# Mutating a nanobody against an MqsA family antitoxin

The target is a type II toxin-antitoxin system MqsA family antitoxin from Candidatus Accumulibacter: MKCPICRHGETRPGAVTVPLECGGMTIVFREVPALVCENCGEAFHDEAVTASLLKQAEQAAAAGVEIDVRRFAVAA

The starting nanobody is: QVQLQESGGGLVQAGSSLRLACAATGSSFIIDFMGWYRQAPGKQRGMVAIIERNGDADYADSVKGRFTISRDNAKNTVYLQMNSLKPEDTATYYCHAIRRSYLLGPPLYPHYWGQGTQVTVSS

Backbone model:
Amino acid sequence: MKCPICRHGETRPGAVTVPLECGGMTIVFREVPALVCENCGEAFHDEAVTASLLKQAEQAAAAGVEIDVRRFAVAA
Amino acid sequence: QVQLQESGGGLVQAGSSLRLACAATGSSFIIDFMGWYRQAPGKQRGMVAIIERNGDADYADSVKGRFTISRDNAKNTVYLQMNSLKPEDTATYYCHAIRRSYLLGPPLYPHYWGQGTQVTVSS
């Protein structure tokens, strides 16, 4: 897929580290699946991945987490 | 959940025109990037045209001057006007959408594909 952000690179399957912030909490997910632009590095996630990130971050915030680092896994 | 639904494909003679449409449903947010990709049998999926929220568009060289991409932000719908169709344009045309999400700090770019619509151009 041609990268729509930079309009110069092709995207390839890969994994990225995603830092997220929610209500004063910081959570970092390692090894998140994405299509990654070989030119600019921009990452594009399937809806299931994005939904899992949102769900896990919401659960962590509700549990009172302030800072965490996790390896990404799709929530069961 | 965002869903993309393509329409407008078909079988036409060379030199004819078709207009494809793709509606994004299930989102109250404007889709930041929309576009059309195509895949012919035995080939990789390639970009045809992309368009940003503000209307800035980019085209593959093979379709410049013949195809025009446009969008209606109120309907989250992208269109591809295909004029002067050639047999080489025969492919499955896929709608693609990318949303920019700021809900979790730095932007995320969830992306979505449609099911595809067949365009066949006979000589």

The site spans the target's N-terminal loops (M1, K2, P4, I5, R7), strands including V18 to C22 and E42 to H45, and a helical stretch from E47 to A57. Numbering runs sequentially along each chain, without an antibody scheme.

All structures and binding effects here are computed predictions and are not experimental results. Every mutation is in the nanobody, and each variant is compared with the parent, the best design so far.

## 1. What does A57->I/Y109->R do?

Prediction: The variant is less likely to bind, so the starting design stays. In the parent, A57 in CDR2 only grazes target R7, while Y109 in CDR3 packs against target I5, E42 and F44. Losing that ring may hurt, but the variant has no reliable pose to check.

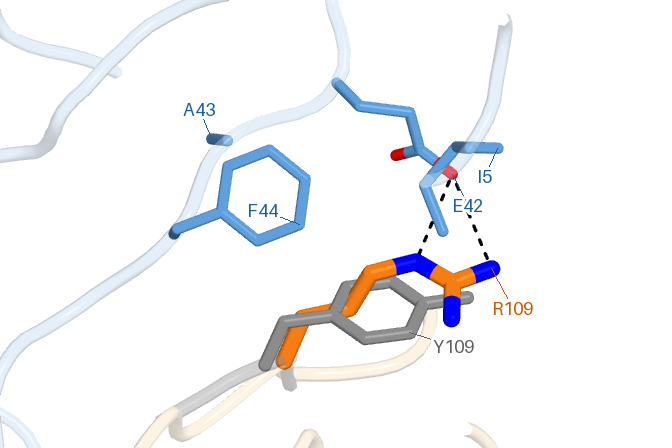
Y109->R near target I5, E42 and F44, with the old side chain gray, the new one orange and target residues blue. The close-ups each come from a single predicted structure, whose polar contacts are dashed; the text goes by what most predictions agree on, which may be fewer bonds.

## 2. How does P110->V fare?

Prediction: Binding becomes far more likely, and this is the new parent. In CDR3, proline rests on target T50; valine reaches target E47 too, and neighboring Y112 gains a hydrogen bond to that glutamate. A branched side chain may fit the start of the helix better.

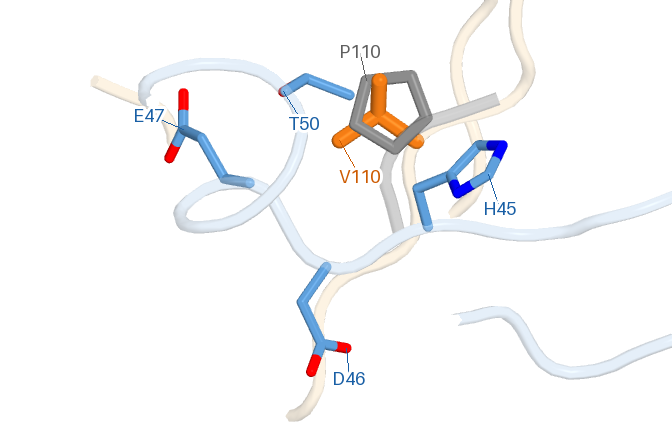
P110->V beside target E47 and T50.

## 3. What about D58->T/L104->I?

Prediction: The model finds this pair less likely to bind, and it is dropped. In CDR2, position 58 trades a salt bridge with target K2 for a hydrogen bond to target R7. In CDR3, position 104 shifts from target L20 and L54 to E21 and C22, losing its backbone bond with E21. Either could be responsible.

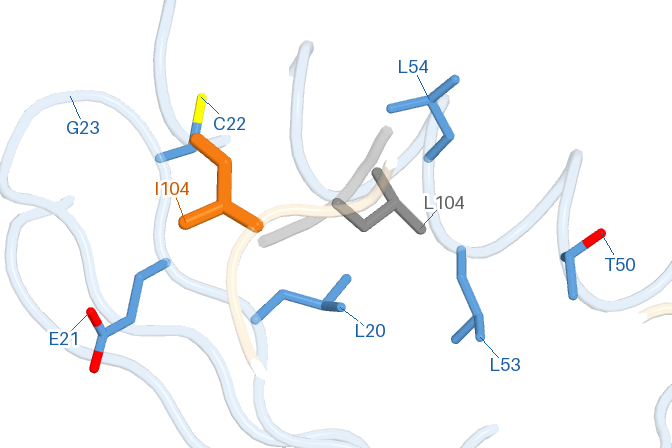
L104->I among target L20, E21, C22 and L54.

## 4. Does A57->P matter?

Prediction: The odds of binding hardly move, and the parent stays. Like alanine, proline only brushes target R7.

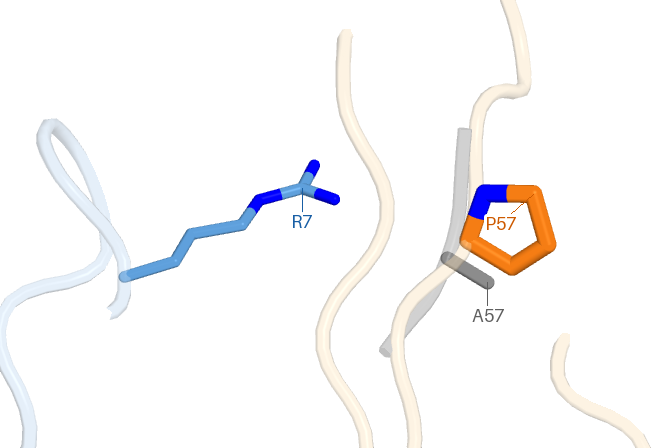
A57->P near target R7.

## 5. What comes of L103->I?

Prediction: The variant is about as likely to bind and is not kept. This CDR3 leucine has no consistent contact, and isoleucine reaches target L54 without evident benefit.

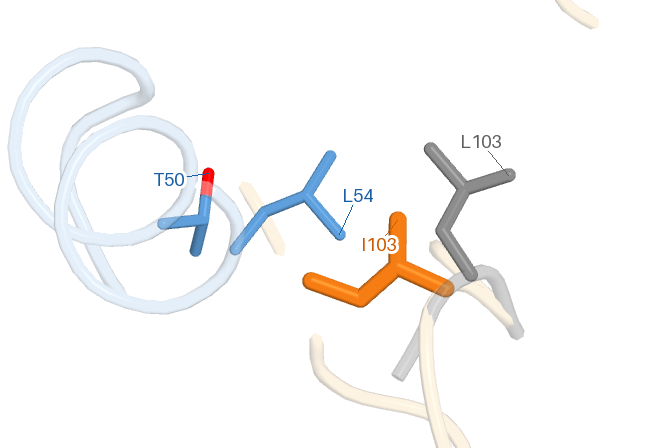
L103->I near target T50 and L54.

## 6. How about A57->P/D58->L?

Prediction: This pair is more likely to bind and becomes the parent. P57 still only grazes target R7. L58 gives up the salt bridge to target K2 but keeps packing on R7, which gains a salt bridge from the binder's D56. Since A57->P alone changes little, leucine probably makes the difference, perhaps by suiting the arginine's hydrocarbon stem.

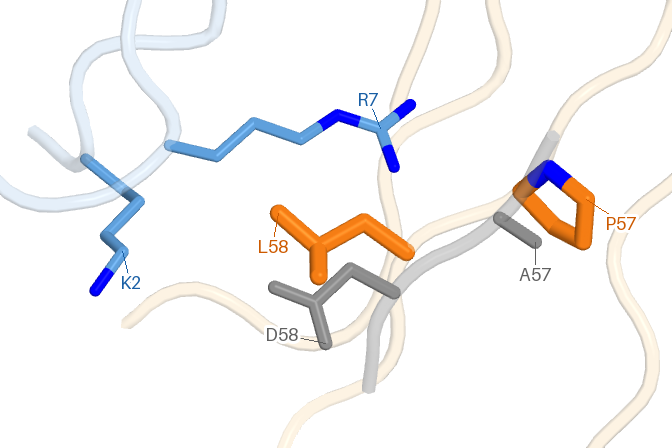
D58->L and A57->P with target K2 and R7.

## 7. What does L104->G/V110->I do?

Prediction: The model sees little difference, so the parent stands. Glycine loses leucine's packing on target L20, C22 and L54 but forms a backbone bond with target E21. The binder's L103 picks up target L20, possibly compensating. I110, like valine, covers target E47 and T50.

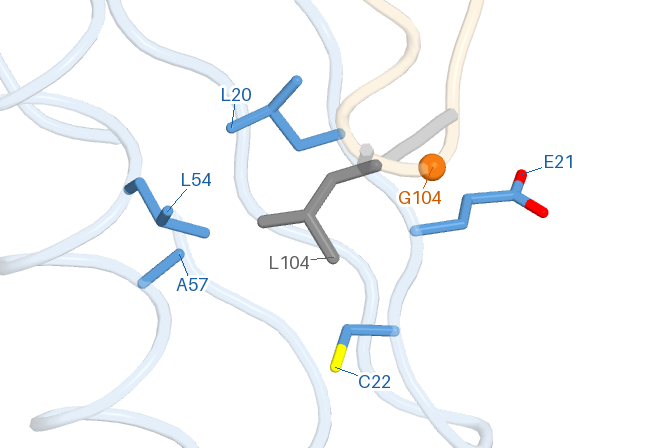
L104->G near target L20, E21, C22 and L54.

## 8. How does I50->R/D56->E fare?

Prediction: Binding is far less likely, and both CDR2 mutations are discarded. R50 still packs on target P4 and adds a hydrogen bond to target K2's backbone, but framework Y37 and M47 lose their hold on K2. E56 keeps the salt bridge to target R7 without the backbone hydrogen bond, and L58 leaves R7. A long cation may disrupt this already positive patch, though neither mutation is isolated.

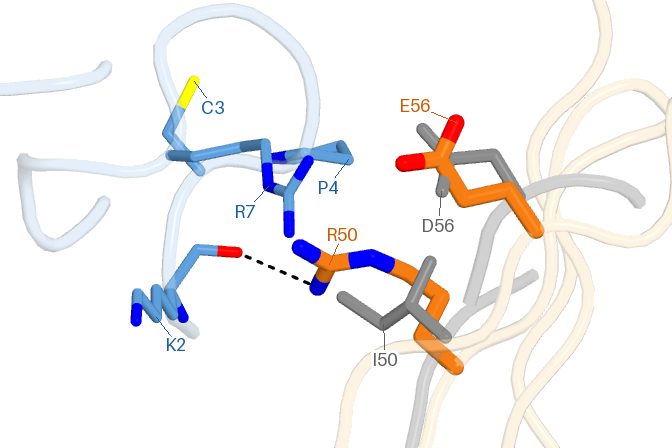
I50->R and D56->E around target K2, P4 and R7.

## 9. What about L103->F?

Prediction: The likelihood of binding is essentially unchanged, as is the parent. Leucine touches target L54, and the larger ring adds target L20 and T50. Extra contact here brings no clear gain.

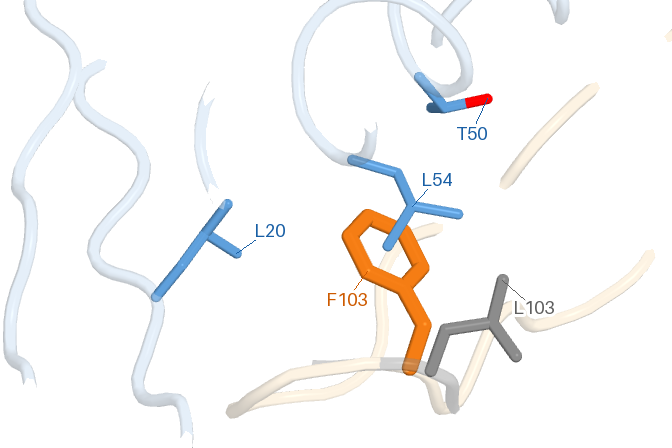
L103->F against target L20, T50 and L54.

## 10. What comes of F33->L/Y109->F/Y112->F?

Prediction: This variant is far less likely to bind and is set aside. In CDR1, L33 keeps target P4 but loses target I5. F109 retains the tyrosine's contacts, and F112 still packs on target E47. The smaller residue at 33 is a suspect, but the missing hydroxyls could also matter.

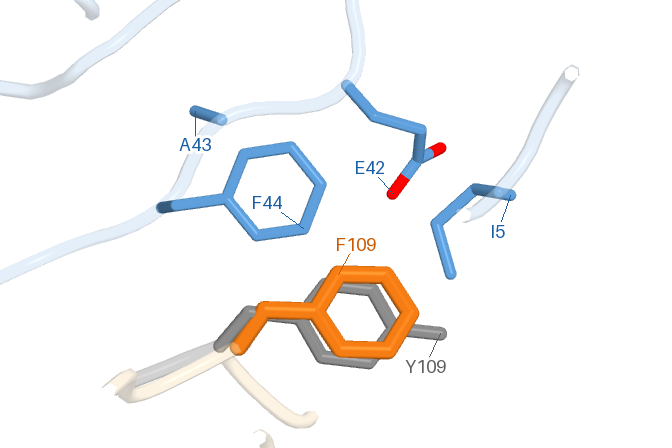
Y109->F beside target I5, E42 and F44.

## 11. Does G105->L matter?

Prediction: By the model, binding is about equally likely, so glycine stays. This CDR3 position goes from skimming target E21 to forming a backbone hydrogen bond with it, while the added side chain finds no steady packing.

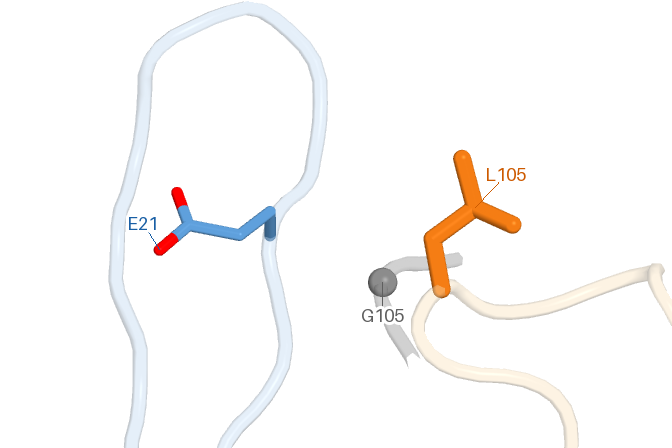
G105->L near target E21.

## 12. How about P57->I?

Prediction: No real change follows, and proline remains. Both residues only graze target R7. Elsewhere, the binder's D56 loses its salt bridge to R7 and its Q1 gains packing on target E47.

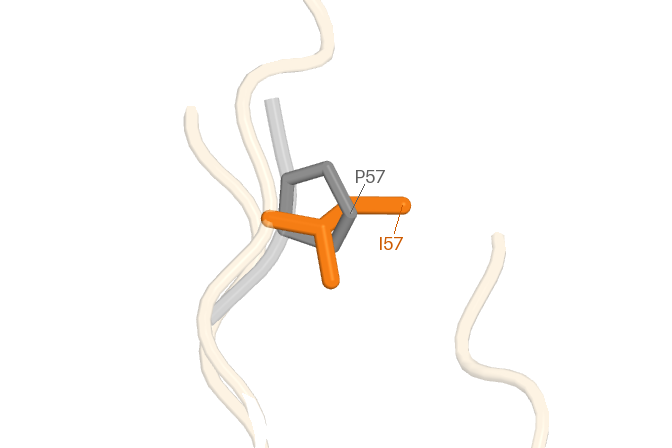
P57->I, with no target residue close enough to draw.

## 13. What does Y109->T do?

Prediction: The variant is less likely to bind, so tyrosine stays. Threonine keeps target F44 and the backbone bond with target H45, and hydrogen bonds to target E42, but no longer reaches target I5. The binder's L108 also slides from target V18 to L20. A small polar residue apparently cannot replace the ring's coverage.

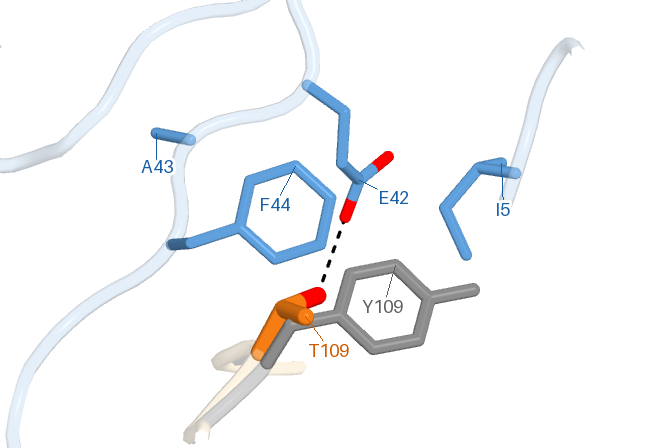
Y109->T near target I5, E42 and F44.

## 14. How does P106->S fare?

Prediction: The odds of binding rise, making this the parent. In CDR3, proline skims target P19, and serine only lightly touches P19, L20 and E21. The binder's L103, however, gains packing on target L20 and L53. Removing a rigid proline may let the loop settle.

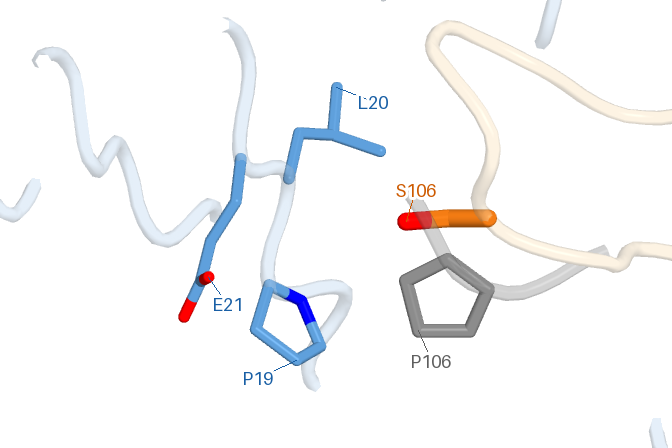
P106->S alongside target P19, L20 and E21.

## 15. What about R53->I?

Prediction: Binding is about as likely as before, and the mutation is not kept. Neither side chain at this CDR2 position has a lasting contact with the target.

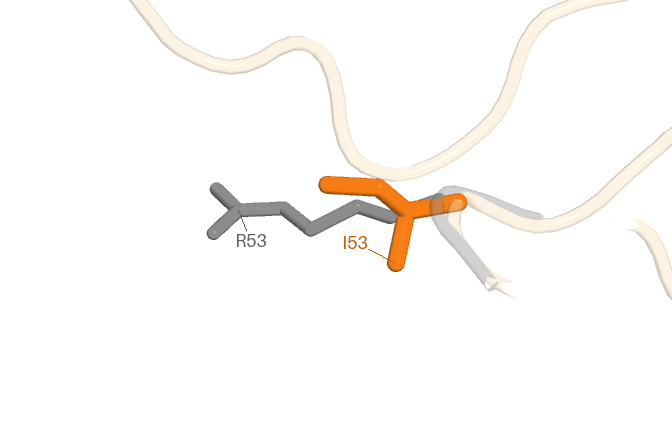
R53->I, with no target residue near enough to show.

## 16. What comes of L58->K?

Prediction: The model rates it less likely to bind, and leucine stays. Lysine still packs on target R7 but puts a positive charge beside it. D56 loses its salt bridge and backbone bond to R7, and F33 loses target P4. Charge repulsion is a plausible cause.

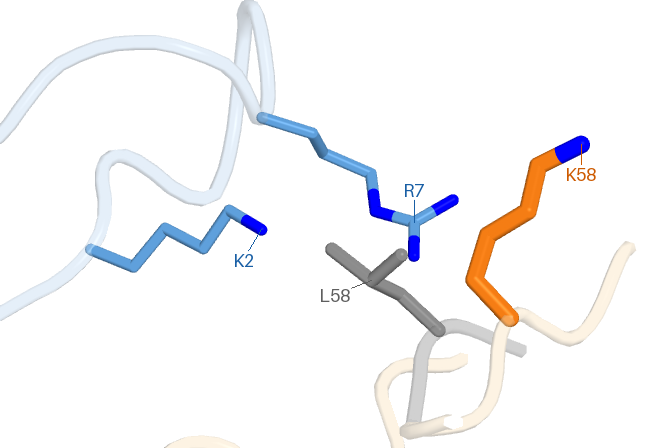
L58->K near target K2 and R7.

## 17. How about S101->E/Y102->D/L103->I?

Prediction: Together these CDR3 mutations make binding more likely, and all carry forward. Positions 101 and 102 have no steady contact before or after, and I103 keeps target L54 while giving up L20 and L53. Elsewhere, hydrogen bonds appear from P57 to target R7, L104 to target E21 and S106 to target P19. The loop may sit better, but no single mutation can be credited.

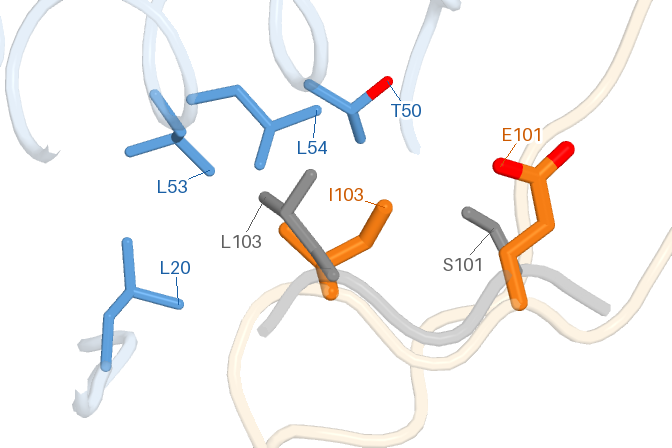
L103->I and S101->E, shown with target L20, T50, L53 and L54.

## 18. What does F33->L/E52->L/L108->I do?

Prediction: Binding becomes far less likely, and the parent holds. In the parent, F33 packs on target P4 and I5, E52 in CDR2 forms a salt bridge with target R7, and L108 in CDR3 lies against target V18 and H45. The variant has no trustworthy pose, so which contacts suffer is unclear.

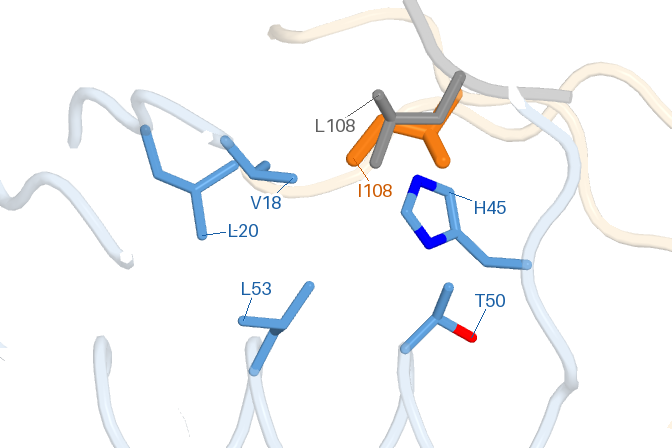
L108->I near target V18, L20 and H45.

## 19. How does P57->E/L104->I fare?

Prediction: This pair is far less likely to bind and is dropped. E57 loses the backbone hydrogen bond to target R7, and D56 loses its salt bridge there. I104 keeps target L20 and L54 but loses C22 and the backbone bond with E21. That bond also disappears in variant 3, hinting that branching near the backbone fits poorly here.

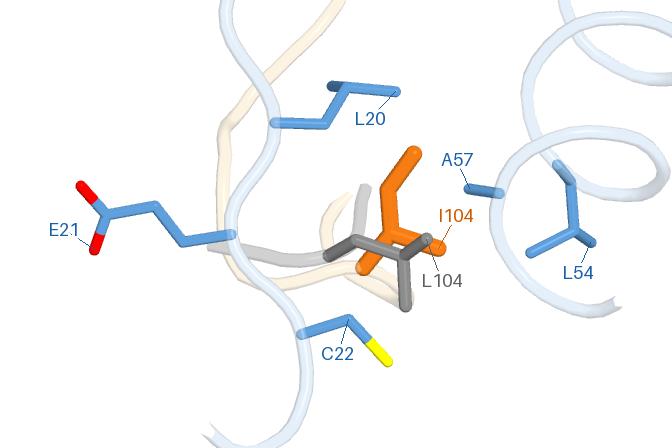
L104->I among target L20, E21, C22 and L54.

## The final design and what the target favors

The best design is variant 17, carrying A57->P/D58->L/S101->E/Y102->D/L103->I/P106->S/P110->V. By the model, it is far more likely to bind than the start, and its interface is predicted with confidence.

Its sequence is: QVQLQESGGGLVQAGSSLRLACAATGSSFIIDFMGWYRQAPGKQRGMVAIIERNGDPLYADSVKGRFTISRDNAKNTVYLQMNSLKPEDTATYYCHAIRREDILGSPLYVHYWGQGTQVTVSS

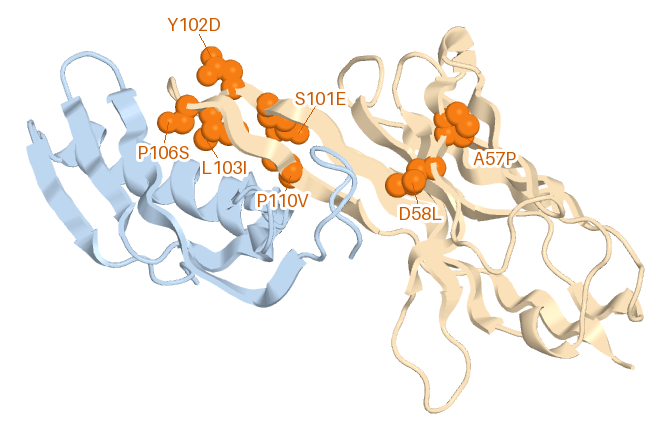
The final complex, with the target pale blue, the nanobody pale orange and side chains that differ from the start as orange spheres.

The predictions favor a CDR3 that combines backbone bonding with packing. Y109 and H111 pair with the backbone of target H45 and rest on F44, with the tyrosine ring also covering I5. A branched hydrophobic residue suits 110, against target E47 and T50. L104 and S106 bond to the backbone of target E21 and P19, and serine does better than proline at 106.

At the target's N-terminus, the favored arrangement is F33 and I50 over target P4, acidic E52 and D56 paired with target R7, and leucine at 58 against K2 and R7. Positions 53, 103 and 105 tolerate the substitutions tried.

The predictions argue against lysine at 58 and threonine at 109. F33->L, L104->I and I50->R also warrant caution, though each appears only alongside other mutations.